Biochemist: The target is RNA 2',3'-cyclic phosphodiesterase from Bacillaceae.

Target sequence: MKKNTHYFIAIPLPSEIKQYYSLWQTDLKRLAPYKQWTHPSDFHITLKFLGNMNDNQLKELDHKLQYISTLQPFTMQIGKLGSFGNQTSPRVLWLGVEHHRNLLNLQKQVEKLAEKIGFPKEKRQYNPHITLAKKWKDPSISLPMEPLKQRYQGQYKELFVNQVVIYQINPKQSPKYKCIRTYPLRGE

Starting minibinder: MTFEEKLQAAKAEARRLMRDALEQIRRSGLKSEKALRMRDAVIDAYEFGMRQLRALKPGDNIEVQSDRIEDIIAFAQYDIQQAAAQ

Predicted starting complex, target first:
Amino acid sequence: MKKNTHYFIAIPLPSEIKQYYSLWQTDLKRLAPYKQWTHPSDFHITLKFLGNMNDNQLKELDHKLQYISTLQPFTMQIGKLGSFGNQTSPRVLWLGVEHHRNLLNLQKQVEKLAEKIGFPKEKRQYNPHITLAKKWKDPSISLPMEPLKQRYQGQYKELFVNQVVIYQINPKQSPKYKCIRTYPLRGE
Amino acid sequence: MTFEEKLQAAKAEARRLMRDALEQIRRSGLKSEKALRMRDAVIDAYEFGMRQLRALKPGDNIEVQSDRIEDIIAFAQYDIQQAAAQ
């Protein structure tokens, strides 16, 4: 019996892109006061948070995600530093992801398939991103974020999106995400 | 920390973030209609997250769920920021 295991569906990043942005993290750790920095092996673009999932749900989801092979692979840009949360002590520091039409469609399809097996749609608009750090150390510390974001302006990478994965979350490990299923985009 | 202590801390942090987002709306200068819709969205996210936390039992992973709730509220704060800047 699984011990309260959580899952999510994501686009994985190739190792060279992970290595490149790990260098951004090294630089950023000196500048921004975050408690948690994403392990570079854990960098990803979330498509759908699932939460707990039993074996029957996994089996049904696996069957439905075979649909992914009918979608065309595509290239999109990643880069730009951004943040979510309070303007001067934001909870999340992220790496930007192009709002590419095929990405938004992929996310919409993944959400529809997950809903059919009992994972409700989220109401808010999808904002694709790659989390670099979380949890501001001390709310009494403020940092003007605009100079920090400008430091990385114009530094973009292309990401070829050719697969979707299911990650299992193992929160006591580092890195904590284990790929348990892979679904290639083949345009078939 | 015990399961109950971690759970109460997670609830308290989610509440703090919800209040911060509501204050952000109040300070934003957004028109009444848009401000009310964004207020409702923040409260809906918070209440959904609190229901998820209340359903946890000893042995359940609090950290994954608490991180998710807090992230959703942070996403809402970004939406407020974008709306206020337009």

Structural biologist: All the structures and binding effects here come from prediction, not laboratory measurement.

Biochemist: Binder F75, in helix 3, rests against target F84, R124 and H129. Give me a call on F75E: keep, cut, or indifferent?

Structural biologist: Keep; predicted binding improves, making this the reference. E75 still touches target F84, forms a salt bridge with R124 in place of binder D79, and hydrogen-bonds to N127, including its backbone. A carboxylate probably suits these polar neighbours better than a ring.

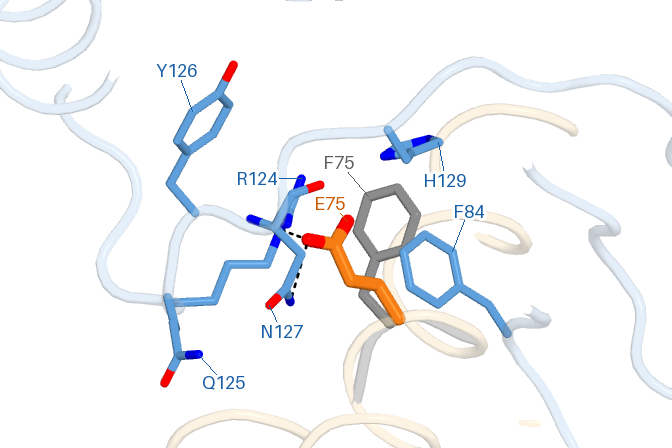
F75E near target F84, R124 and N127, with the old side chain gray, the new one orange and target residues blue. Throughout, dashed lines are the polar contacts of just the one model drawn; the description keeps to bonds found in a majority of the models.

Biochemist: In helix 3, Q65 hydrogen-bonds to target H6, and D79 to target N127. Is Q65R+D79G predicted to strengthen or weaken binding?

Structural biologist: Neither; predicted binding stays about the same. R65 bonds to target H6 and N52, while G79 has no lasting contact. Gains and losses may cancel.

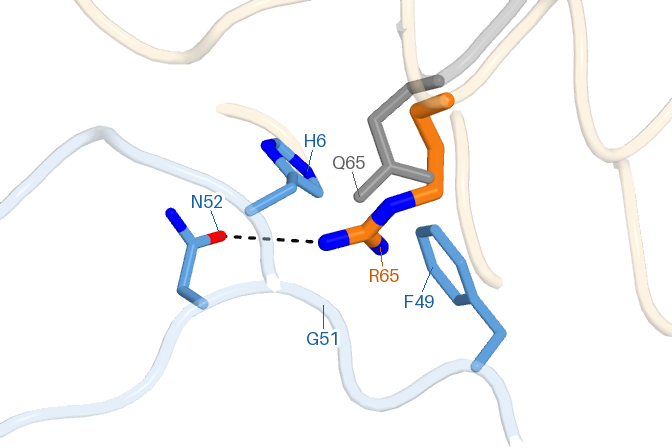
Q65R near target H6, F49 and N52.

Biochemist: F48, in helix 2, grazes target P120, and E75 bonds to target R124 and N127. Does F48W+E75D hold on more tightly?

Structural biologist: Seemingly not; its modelled grip loosens. W48 finds no stable partner. D75 keeps the salt bridge but loses target F84 and the backbone bond to N127. Shorter reach could matter, though either mutation might be responsible.

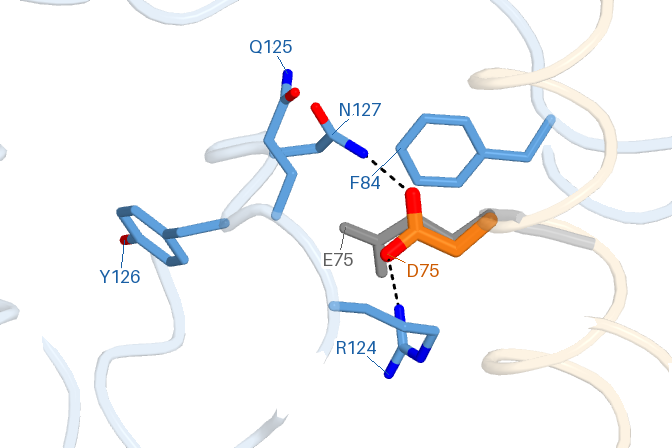
E75D near target F84, R124 and N127.

Biochemist: Y78, in helix 3, lies against target F84, W94 and N127. Is complex formation favoured or disfavoured by Y78E?

Structural biologist: Strongly disfavoured, in the prediction. E78 touches only target F84, and several distant contacts disappear. A charge is probably a poor substitute for a ring on this aromatic patch.

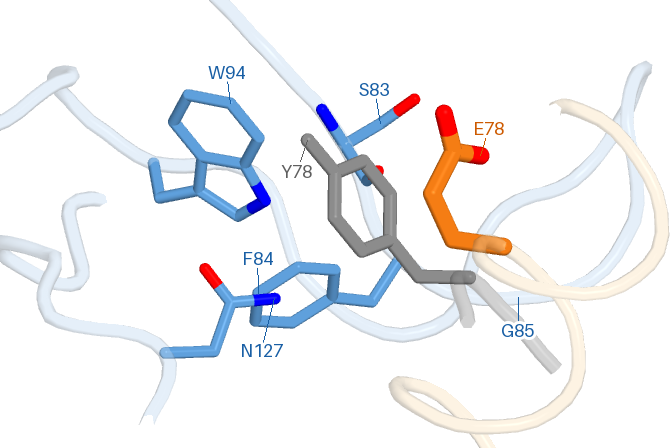
Y78E near target F84, W94 and N127.

Biochemist: K11, in helix 1, has no regular contact with the target. How does K11M affect the thermodynamic favourability of binding?

Structural biologist: It is predicted to be essentially unaffected. M11 also stays clear of the target, which likely explains that.

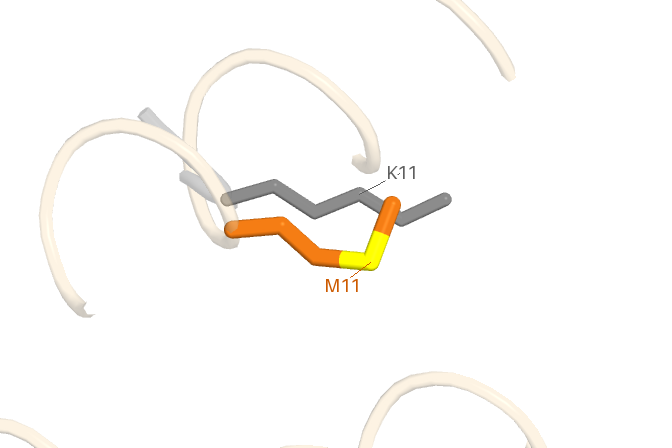
K11M, with no target residue close enough to draw.

Biochemist: D67, in helix 3, forms salt bridges with target R91 and K135, while E75 pairs with target R124. Keep, cut, or indifferent on D67E+E75D?

Structural biologist: Cut; predicted binding worsens. E67 loses target R91. D75 touches target F84 this time but again lacks the backbone bond to N127. Suspicion falls on E75D, shared by two weaker designs.

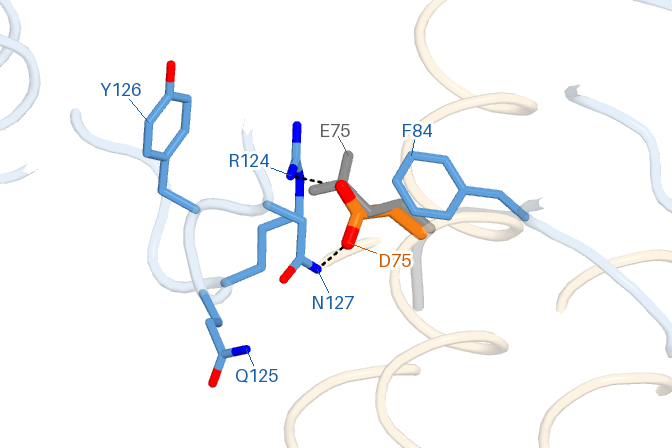
E75D near target R124, N127 and F84.

Biochemist: Loop residue D60 hydrogen-bonds to target N4. Should D60E strengthen or weaken binding?

Structural biologist: Neither, by the prediction. E60 touches target N4 without the hydrogen bond, and binder N61 leaves target P171. Those contacts appear dispensable.

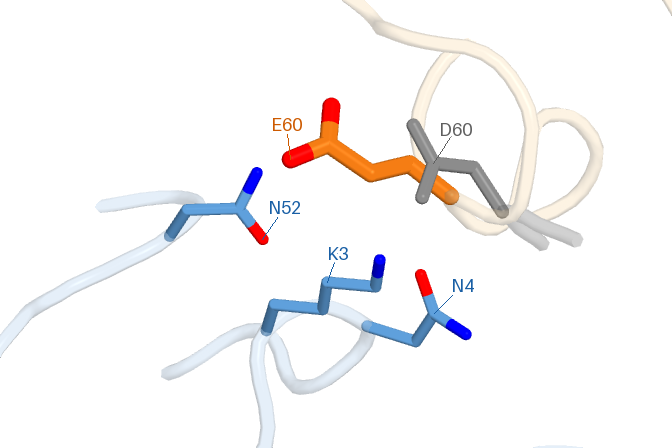
D60E near target K3, N4 and N52.

Biochemist: Does D67E alone, changing the partner of target R91 and K135, tighten the hold?

Structural biologist: Seemingly not; the modelled grip stays similar. E67 pairs with just target K135, apparently enough. That points to E75D as the cost in their earlier combination.

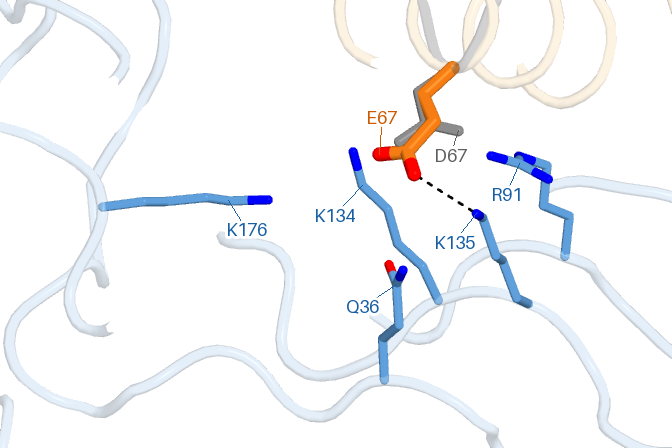
D67E near target R91, K134 and K135.

Biochemist: V42, in helix 2, makes no consistent contact, and I72, in helix 3, touches target R124. Does V42Y+I72V favour or disfavour the complex?

Structural biologist: It is predicted to favour it, and both mutations join E75 in the reference. Y42, V72 and binder A41 all meet target R124, with A41 also reaching K123. Enclosing the arginine more fully may help, but neither mutation can be credited alone.

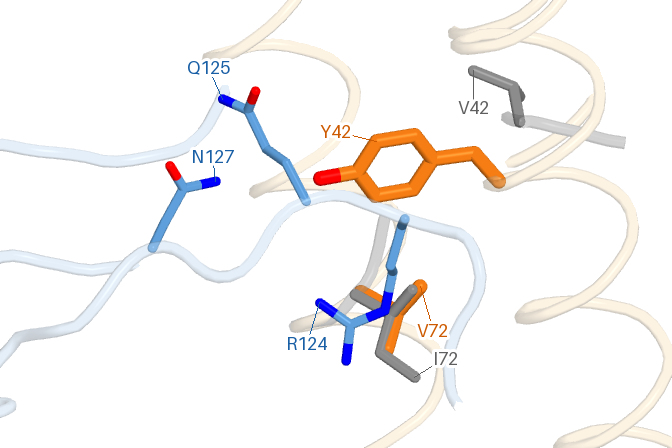
V42Y+I72V near target R124, Q125 and N127.

Biochemist: A74, in helix 3, sits against target F84 and R91 and shares a backbone hydrogen bond with G85. D67 still pairs with target R91 and K135. What does D67E+A74Y do to the favourability of binding?

Structural biologist: The computed value hardly moves. Y74 retains only target R91, E67 only K135, and binder D71 loses its salt bridge to R91. The contacts don't explain why those losses are tolerated.

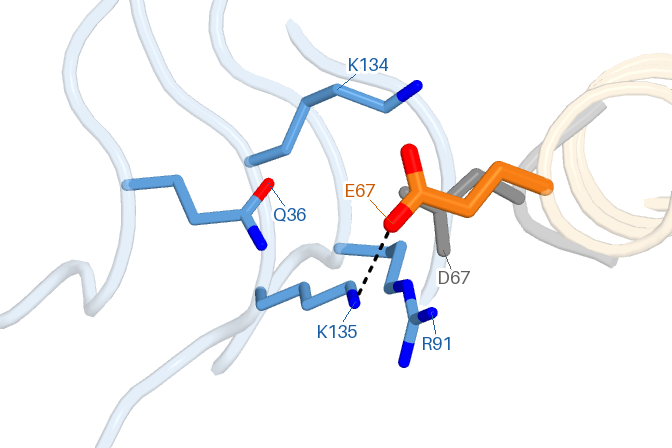
D67E beside target R91, K134 and K135.

Biochemist: D71, in helix 3, forms salt bridges with target R91 and K134. What's your call on D71N?

Structural biologist: Indifferent; predicted binding is flat. N71 hydrogen-bonds to target R91, and binder D67 picks up K134. Neighbouring acids seem able to cover for each other.

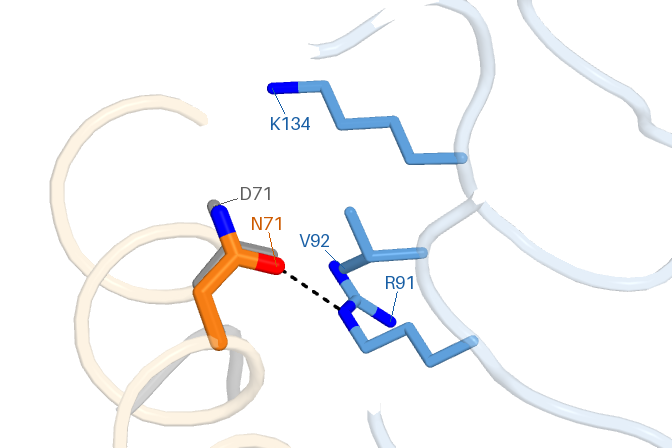
D71N near target R91, V92 and K134.

Biochemist: In the reference, Y78 contacts target F84 and W94. Would Y78I strengthen or weaken binding?

Structural biologist: It is predicted to weaken it. I78 touches target F84 but misses W94, as glutamate did, and binder Q81 loses target G85 and Q87. Hydrophobicity alone seems insufficient; the ring's reach probably matters.

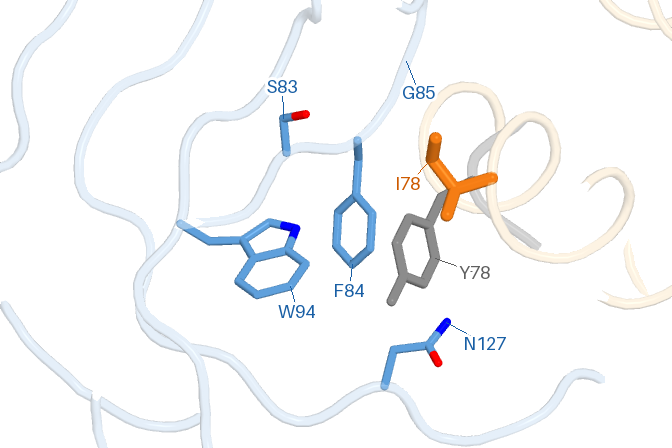
Y78I near target F84, G85 and W94.

Biochemist: Y42 leans on target R124, and D79 now hydrogen-bonds to target Q125 and N127. Does Y42N+D79Q grip more tightly?

Structural biologist: Seemingly not; the predicted hold is similar. N42 still touches target R124, joined by binder A45, and Q79 bonds to the backbone of target Q125. Position 42 may not need a ring.

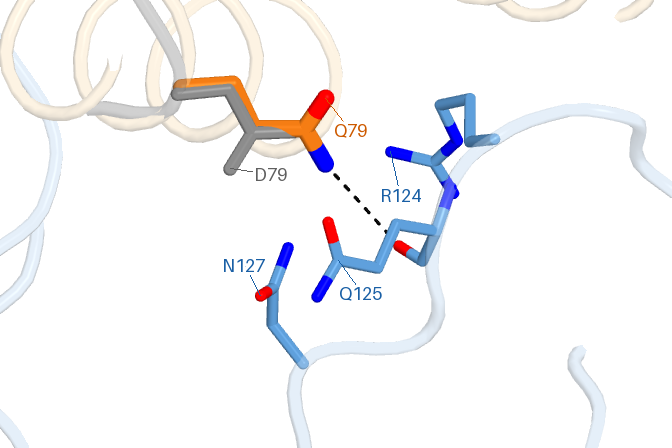
D79Q near target R124, Q125 and N127.

Biochemist: A41, in helix 2, touches target K123 and R124. Is complex formation favoured or disfavoured by A41Q?

Structural biologist: Neither, in the model. Q41 keeps both contacts. Binder D44 loses its salt bridge to target K123 while binder V64 gains target F49, possibly an even trade.

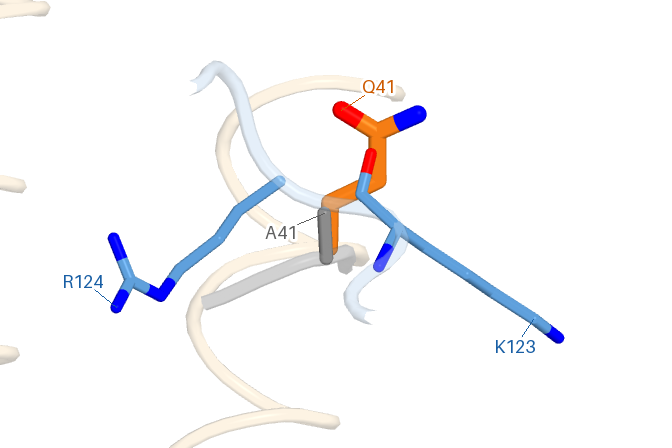
A41Q near target K123 and R124.

Biochemist: Loop residue G59 has no persistent target contact. How does G59Q affect the favourability of binding?

Structural biologist: It is computed to stay much the same. Q59 finds no partner either, so the added side chain likely contributes little.

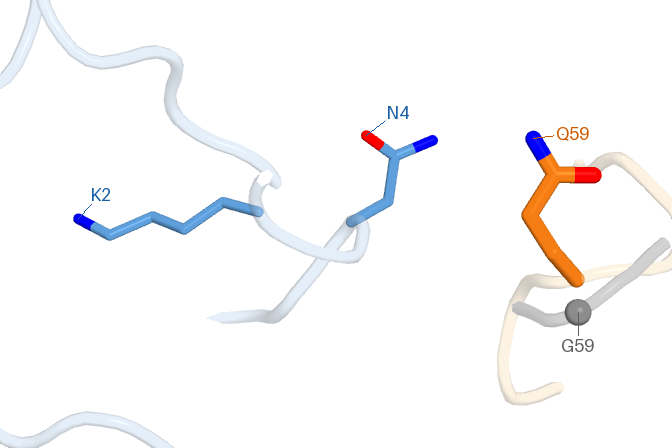
G59Q near target K2 and N4.

Biochemist: Loop residue L56 only brushes target H6 and N52. Keep, cut, or indifferent on L56K?

Structural biologist: Keep; predicted binding improves, and this becomes the reference. K56 hydrogen-bonds to both residues, and binder V64 gains target F49, though binder E63 loses a salt bridge to target K135. A long hydrogen-bond donor probably suits this polar spot better than leucine.

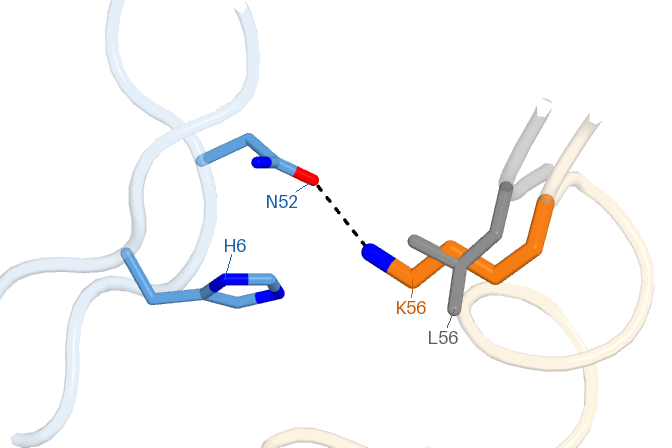
L56K near target H6 and N52.

Biochemist: Which design is best overall?

Structural biologist: That one, V42Y+L56K+I72V+F75E. Its interface is confidently modelled, and it is predicted to bind far better than the start.

Final sequence: MTFEEKLQAAKAEARRLMRDALEQIRRSGLKSEKALRMRDAYIDAYEFGMRQLRAKKPGDNIEVQSDRIEDVIAEAQYDIQQAAAQ

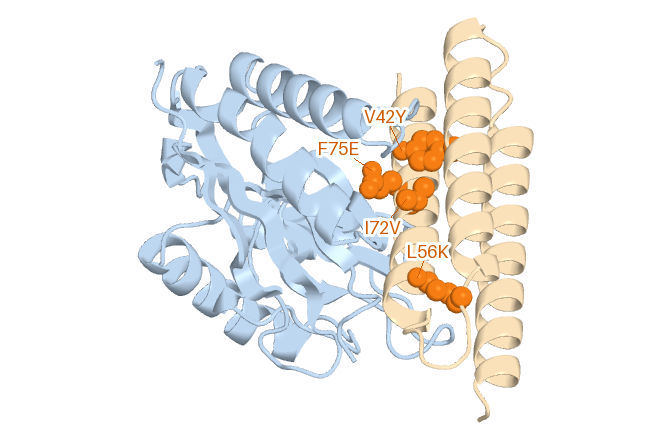
The final complex, with the target pale blue, the binder pale orange and side chains that differ from the start as orange spheres.

Biochemist: So what does this target want from a binder?

Structural biologist: The predictions favour an interface carried mainly by helix 3, with tyrosine at binder position 78 against target F84 and W94, and glutamate at 75 reaching target R124 and N127. They also favour further packing around target R124, supplied here by Y42 and V72 together, and lysine at 56 for target H6 and N52.

Binder V64 provides a nonpolar contact with target F49, I169 and P171, though its importance is untested. Binder acids at 67, 70 and 71 face target R91, K134 and K135, and losing some of those salt bridges appears tolerable. The predictions argue against replacing the ring at 78, especially with an acid, and probably against shortening E75 to aspartate.